# Minibinder replacements against a bacterial PIN family protein

The target is a putative toxin component of a bacterial toxin-antitoxin system, from the PIN family.

Target sequence: MPPKLKVVLDTNVLVSGFINPLGPPGRILKALRQKKFVLVTTPSINQEILTVLNRPRLQYKYGLREHLFDAAFILWEEAQVIPDPAEVKVSRDPDDNKFLAAARAGSANYLVTGDINDLLILGRYENTRIVSPAQFMDLLTDPDFGTK

Starting binder: RDFKELRAKLRRFIGYLREALSGLRPEWAEMSPEDILQEAWVRSQLARVLRYRYGLSDEDVAEFLQ

Predicted complex (target, then binder):
């Protein structure tokens, strides 16, 4: 059968999935746990995710400490971790370029982000489509997902 | 029941976890993965992973974490 599609998730998509499990980011995390796609990530992206989940304000407000172990395990077990690639200079925001670099180096089909101004406005980077969490959930529910 | 491959895999994960949580758990820098596996929080979280992701029974989880 055809290989699963490869996806880069920006940090806020994964973090928001723990905060709002019923919204699109949370449904994307559920799909990841169900192995509906392959998460592509890097050590730098993983460190950012865990750092954000460890922030005291988020821990207090959302109880995210309980999910820190789960996030670490998902990133280690479920993800295809590639070495940090050479930087790209596509977005004016240096923090966004690591997701584009990961998508290129990992041959990702999709980059999922809520960043309208710096990432979504690009629409595509090389062979990677850049989509919102809601758009990606629409793709996941398409009967043709993973077969094209 | 032989958990050899799963134990090796989870030991590697604990090594990753030690590095990933070094800011929260600086005392872990002095501990082996085996020592970290004895931490109550780690054992509690591993029991949950073993049950729900690997489908182990309560008895197998207890044996694994022994």

All structures are computed, and each effect comes from comparing predicted interfaces rather than from measurement.

## Contacts around target Leu68 and Phe73

Step 1 changes binder Leu21 to Pro and Tyr54 to Lys. Leu21, in helix 1, rests on target Leu68, and Tyr54, in helix 4, on target Phe73. The pair sharply decreases predicted affinity, and no reliable pose emerges. Proline may distort the helix and lysine removes an aromatic contact, but their effects cannot be separated.

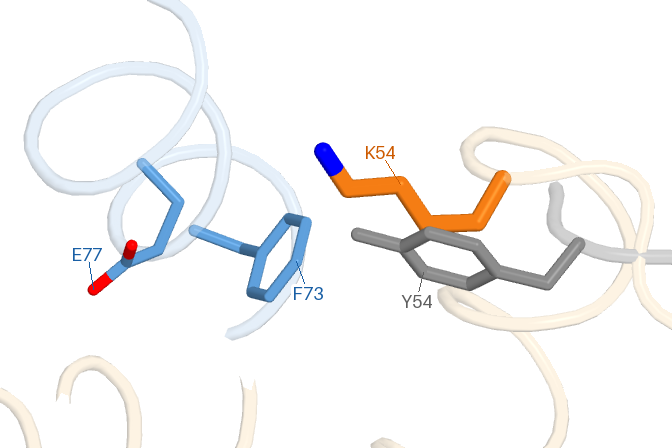
Tyr54 to Lys near target Phe73 and Glu77, with the old side chain gray, the new one orange and target residues blue. Throughout, dashed lines are the polar contacts of just the one model drawn; only those that persist from model to model count as bonds in the text.

Step 2 changes Phe13 to Glu in binder helix 1, where the ring lies against target Phe69, Ala72, Phe73 and Trp76. This is expected to lower binding greatly. The binder's placement becomes uncertain, probably because a charged group is costly to bury in this hydrophobic patch.

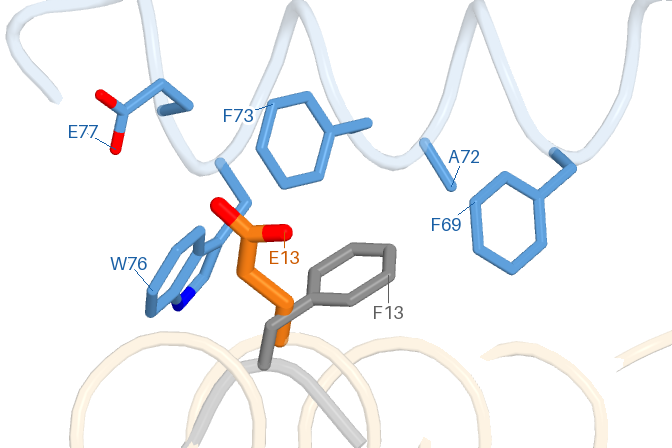
Phe13 to Glu, laid onto the earlier pose, with target Phe69, Ala72, Phe73 and Trp76.

Step 3 changes only binder Tyr54 to Val, at the contact with target Phe73. The modelled complex is strongly destabilized and has no dependable pose. Valine is hydrophobic, but it may be too short to replace the ring, and its branching suits helices poorly.

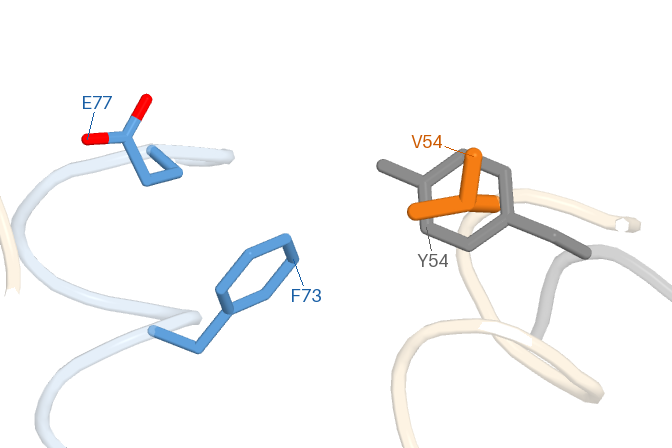
Tyr54 to Val beside target Phe73 and Glu77.

Step 4 changes binder Phe13 to Tyr and Val49 to Thr, in helix 4. Both original residues touch target Phe69 and Phe73. The calculations indicate that the pair strongly disfavors complex formation, leaving the pose unresolved. Each replacement brings a hydroxyl to a nonpolar surface, and either could be responsible.

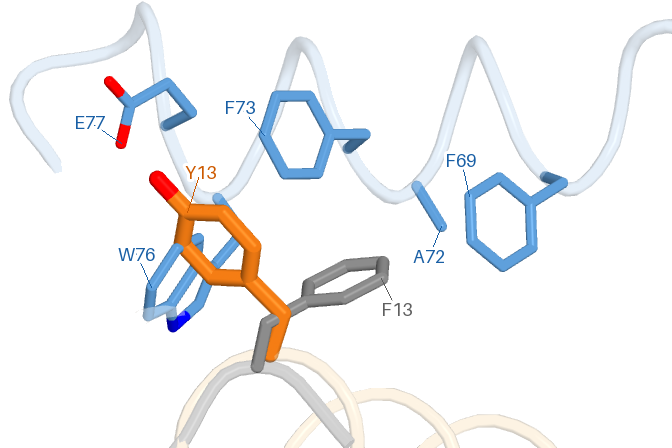
Phe13 to Tyr, laid onto the earlier pose, with target Phe69, Ala72, Phe73 and Trp76.

## The surface from target Glu66 to Glu78

Step 5 changes Gln45 to Lys in binder helix 4, where the glutamine contacts target Phe69. Predicted affinity is about the same, and the starting design remains the template. Lys45 keeps Phe69, reaches target Glu66 and forms a salt bridge with target Asp70. Binder Arg48 loses its own bridge to Asp70, so one ion pair may simply substitute for another.

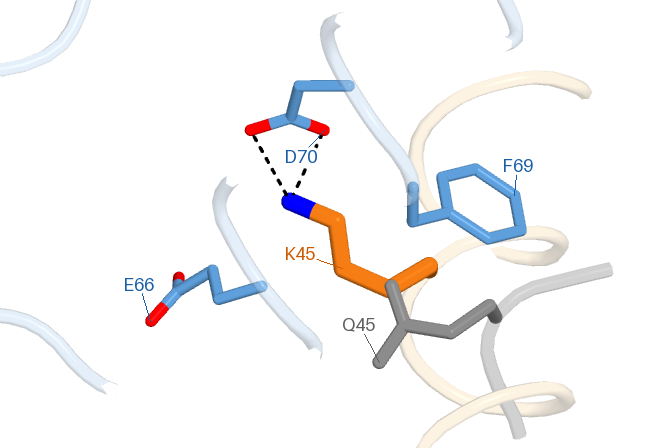
Gln45 to Lys with target Glu66, Phe69 and Asp70.

Step 6 changes binder Leu10 to Met, in helix 1, and Gln45 to Asn. The old residues touch target Phe73 and Phe69, respectively. The pair is predicted to raise binding, and both enter the template. Met10 only grazes Phe73, while Asn45 stays on Phe69. These contacts do not explain the gain, and neither replacement can be credited alone.

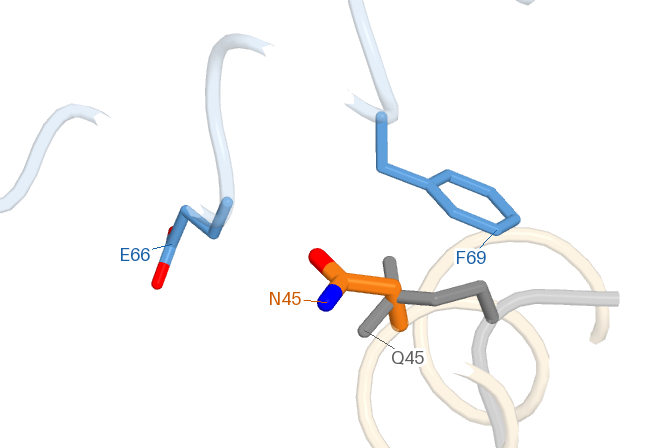
Gln45 to Asn with target Glu66 and Phe69.

Step 7 changes binder Phe13 to Val, at the center of target Phe69, Ala72, Phe73 and Trp76. The replacement destabilizes the predicted complex. Val13 retains Ala72 and Phe73 but misses Phe69 and Trp76, and binder Lys9 loses target Trp76 and Glu77. A small side chain apparently cannot span the patch.

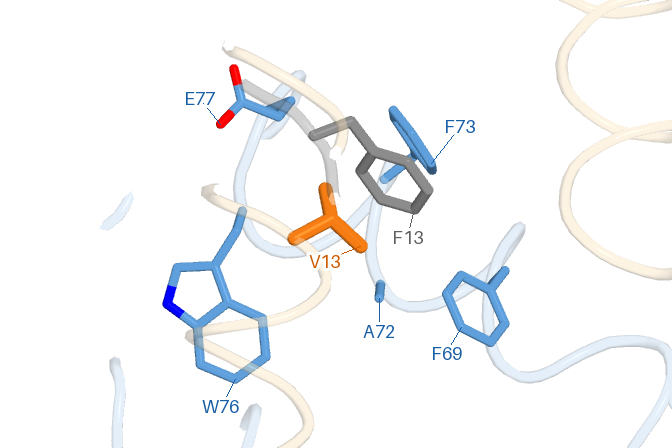
Phe13 to Val with target Phe69, Ala72, Phe73 and Trp76.

Step 8 changes binder Val49 to Leu, at the contact with target Phe69 and Phe73. In the calculations this favors complex formation, and Leu49 joins the template. It touches the same rings, so the benefit may come from fuller packing or from leucine's greater preference for helices.

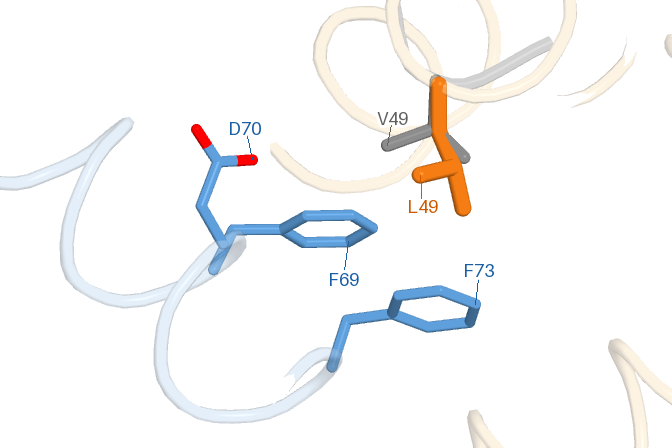
Val49 to Leu with target Phe69, Asp70 and Phe73.

Step 9 changes binder Leu49 to Glu and Arg53 to Leu, both in helix 4. Leu49 covers target Phe69 and Phe73, while Arg53 pairs with target Glu78 close to the like charge of target Lys35. Predicted affinity falls steeply. The binder shifts, with Glu49 bridging to target Arg33 and Leu53 touching target Arg33, Phe73 and Glu78. Binder Phe13 and Trp41 both lose Phe69, suggesting that the new ion pair cannot make up for disrupted hydrophobic packing.

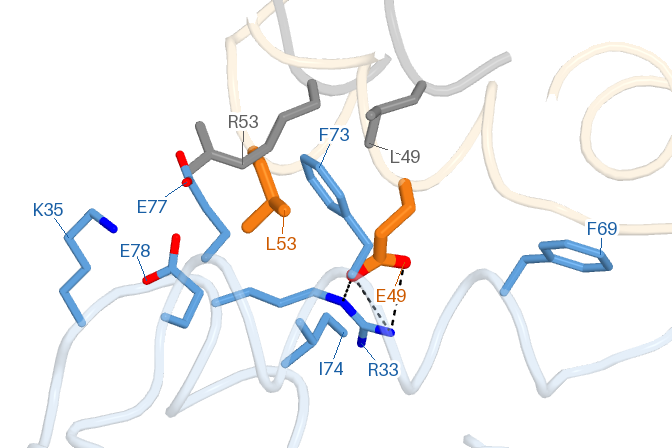
Leu49 to Glu and Arg53 to Leu with target Arg33, Phe69, Phe73 and Glu78.

Step 10 changes only binder Arg53 to Tyr, at the salt bridge with target Glu78. This is expected to leave binding essentially intact, and the template keeps arginine. Tyr53 lies on target Phe73 and hydrogen bonds to Glu78. These contacts, with relief of the repulsion from target Lys35, may offset the lost bridge.

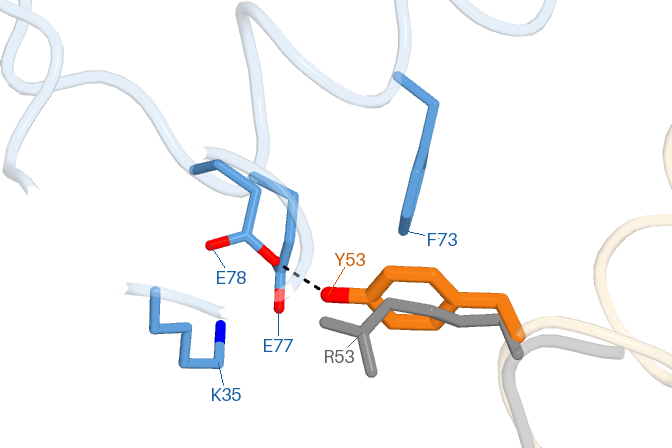
Arg53 to Tyr with target Lys35, Phe73 and Glu78.

## Target Trp76 and the region around Leu50 and Arg65

Step 11 changes Tyr16 to Met in binder helix 1, where the ring touches target Ala72 and Trp76. The computed complex is greatly destabilized. Met16 keeps only Trp76, and binder Lys9 and Phe13 both lose that residue. A rigid ring at position 16 may help seat the helix against the tryptophan.

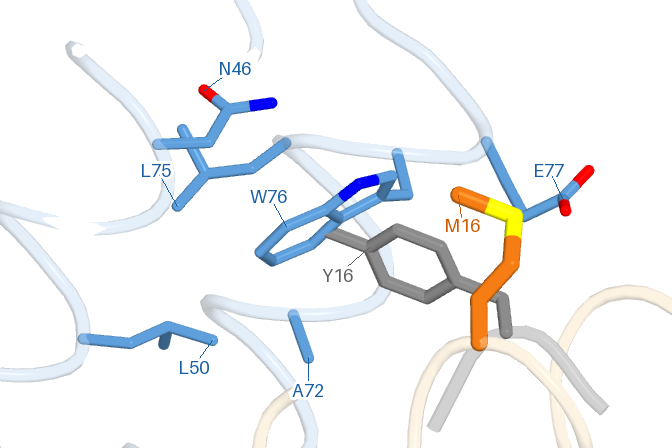
Tyr16 to Met with target Ala72, Leu75 and Trp76.

Step 12 changes binder Phe13 to Leu and Leu24 to Thr. Phe13 spans target Phe69, Ala72, Phe73 and Trp76, and Leu24, late in helix 1, meets target Asn54. The calculations indicate that complex formation is heavily disfavored. The pose moves, Leu13 holds only Ala72 and Phe73, and Thr24 scarcely reaches Asn54. Position 13 loses the same partners as it does with valine, although Thr24 may share the cost.

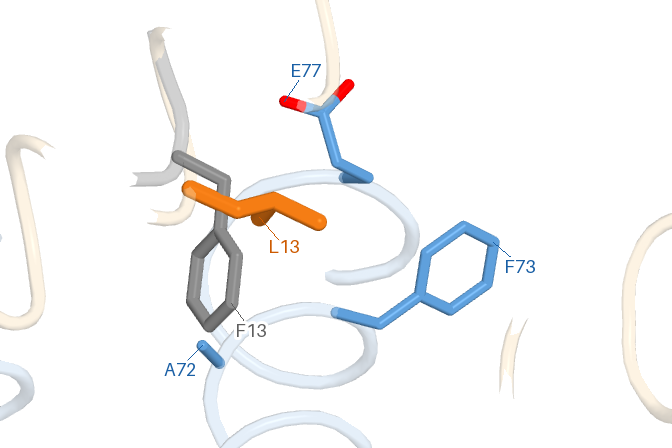
Phe13 to Leu, with the old binder laid onto the new pose, beside target Ala72, Phe73 and Glu77.

Step 13 changes Arg25 to Phe in the binder loop after helix 1, where the arginine sits near the like charge of target Arg65. The replacement increases predicted affinity and enters the template. Phe25 lies against target Arg65 and Leu68. Binder Leu24 gains target Leu50 and Thr51, and binder Asn45 hydrogen bonds to the backbone of target Leu64. Exchanging repulsion for packing probably lets this end settle closer.

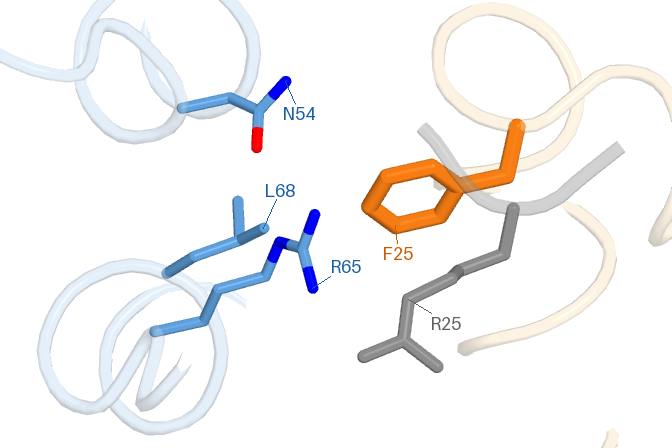
Arg25 to Phe with target Asn54, Arg65 and Leu68.

Step 14 changes Arg48 to Glu in binder helix 4. The arginine touches target Glu66 and forms a salt bridge with target Asp70. The reversal is predicted to lower binding substantially. Glu48 makes no persistent target contact, and binder Phe25 loses target Arg65 and Leu68. Repulsion from Glu66 and Asp70 is the likely cause.

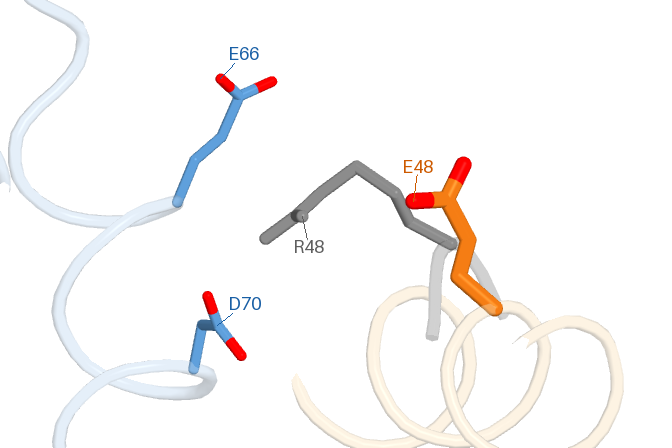
Arg48 to Glu with target Glu66 and Asp70.

Step 15 changes binder Leu24 to Phe, against target Leu50, Thr51 and Asn54. The modelled complex is about as stable as before, and the template keeps leucine. Phe24 has the same partners, while binder Phe25 loses target Leu68. The extra bulk seems to fit without adding anything overall.

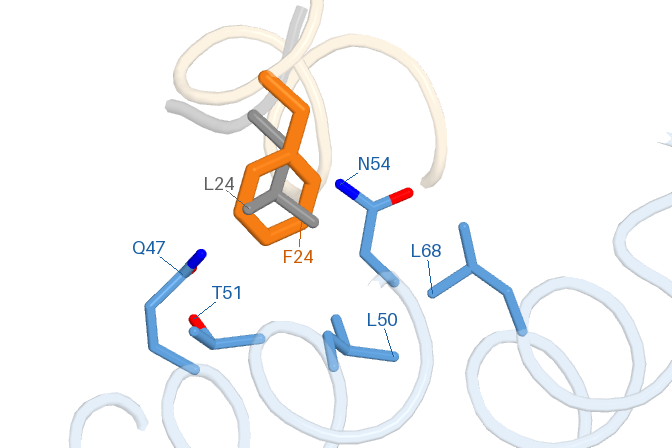
Leu24 to Phe with target Leu50, Thr51, Asn54 and Leu68.

Step 16 changes binder Tyr16 to Trp, at the contact with target Ala72 and Trp76. In the calculations this is roughly neutral toward complex formation, so tyrosine stays. Trp16 keeps both partners and adds target Leu75, though binder Leu17 loses target Phe69. Together with the methionine result, this suggests that an aromatic ring matters more here than its exact size.

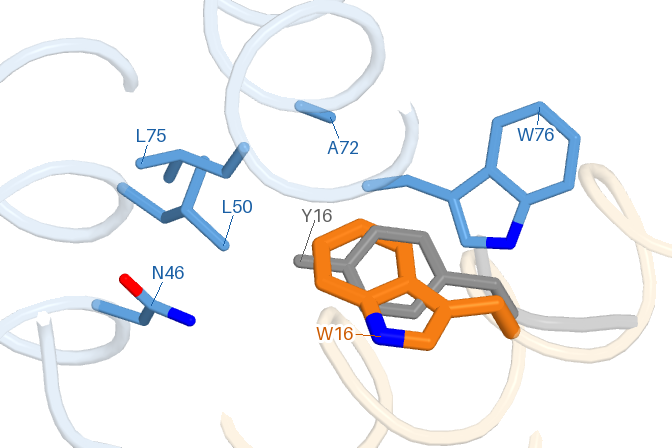
Tyr16 to Trp with target Ala72, Leu75 and Trp76.

Step 17 changes Lys9 to Leu in binder helix 1. The lysine lies along target Trp76 and forms a salt bridge with target Glu77. Predicted affinity drops sharply. Leu9 keeps Trp76 but cannot pair with Glu77, and at the far end binder Leu24 loses target Leu50 and Thr51. The bridge may help position the whole helix.

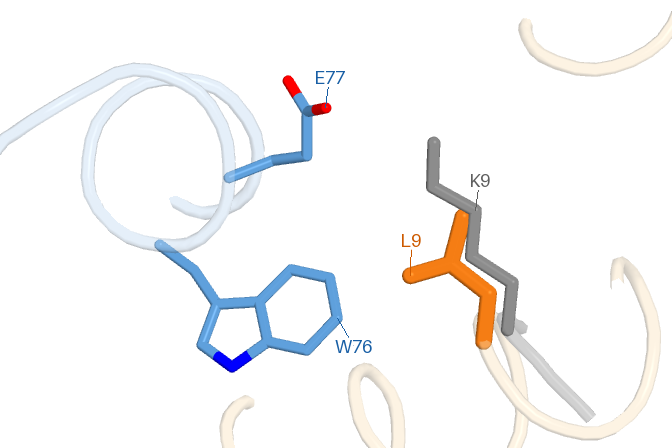
Lys9 to Leu with target Trp76 and Glu77.

## The whole interface

The best design carries Leu10 to Met, Arg25 to Phe, Gln45 to Asn and Val49 to Leu. Its interface is confidently modelled, and its predicted binding is far better than that of the starting design.

Final binder: RDFKELRAKMRRFIGYLREALSGLFPEWAEMSPEDILQEAWVRSNLARLLRYRYGLSDEDVAEFLQ

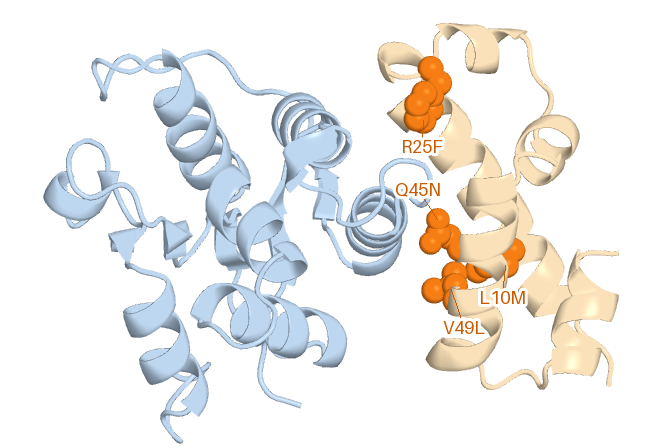
The final complex, with the target pale blue, the binder pale orange and side chains that differ from the start as orange spheres.

The predictions favor hydrophobic coverage of target Phe69, Ala72, Phe73 and Trp76. On the binder, this means phenylalanine at 13, tyrosine or tryptophan at 16, leucine at 49 and tyrosine at 54. Phenylalanine at 25 extends the interface to target Arg65 and Leu68, and either leucine or phenylalanine at 24 covers target Leu50, Thr51 and Asn54. Met10 and Asn45 are favored as a pair.

At the acidic rim, the predictions favor binder Lys9 opposite target Glu77 and binder Arg48 opposite target Asp70, while position 53 accepts arginine or tyrosine beside target Glu78. They argue against smaller or charged residues in the aromatic patch, a nonaromatic residue at 16, loss of the positive charge at 9, and like charges facing target Arg65 or Asp70.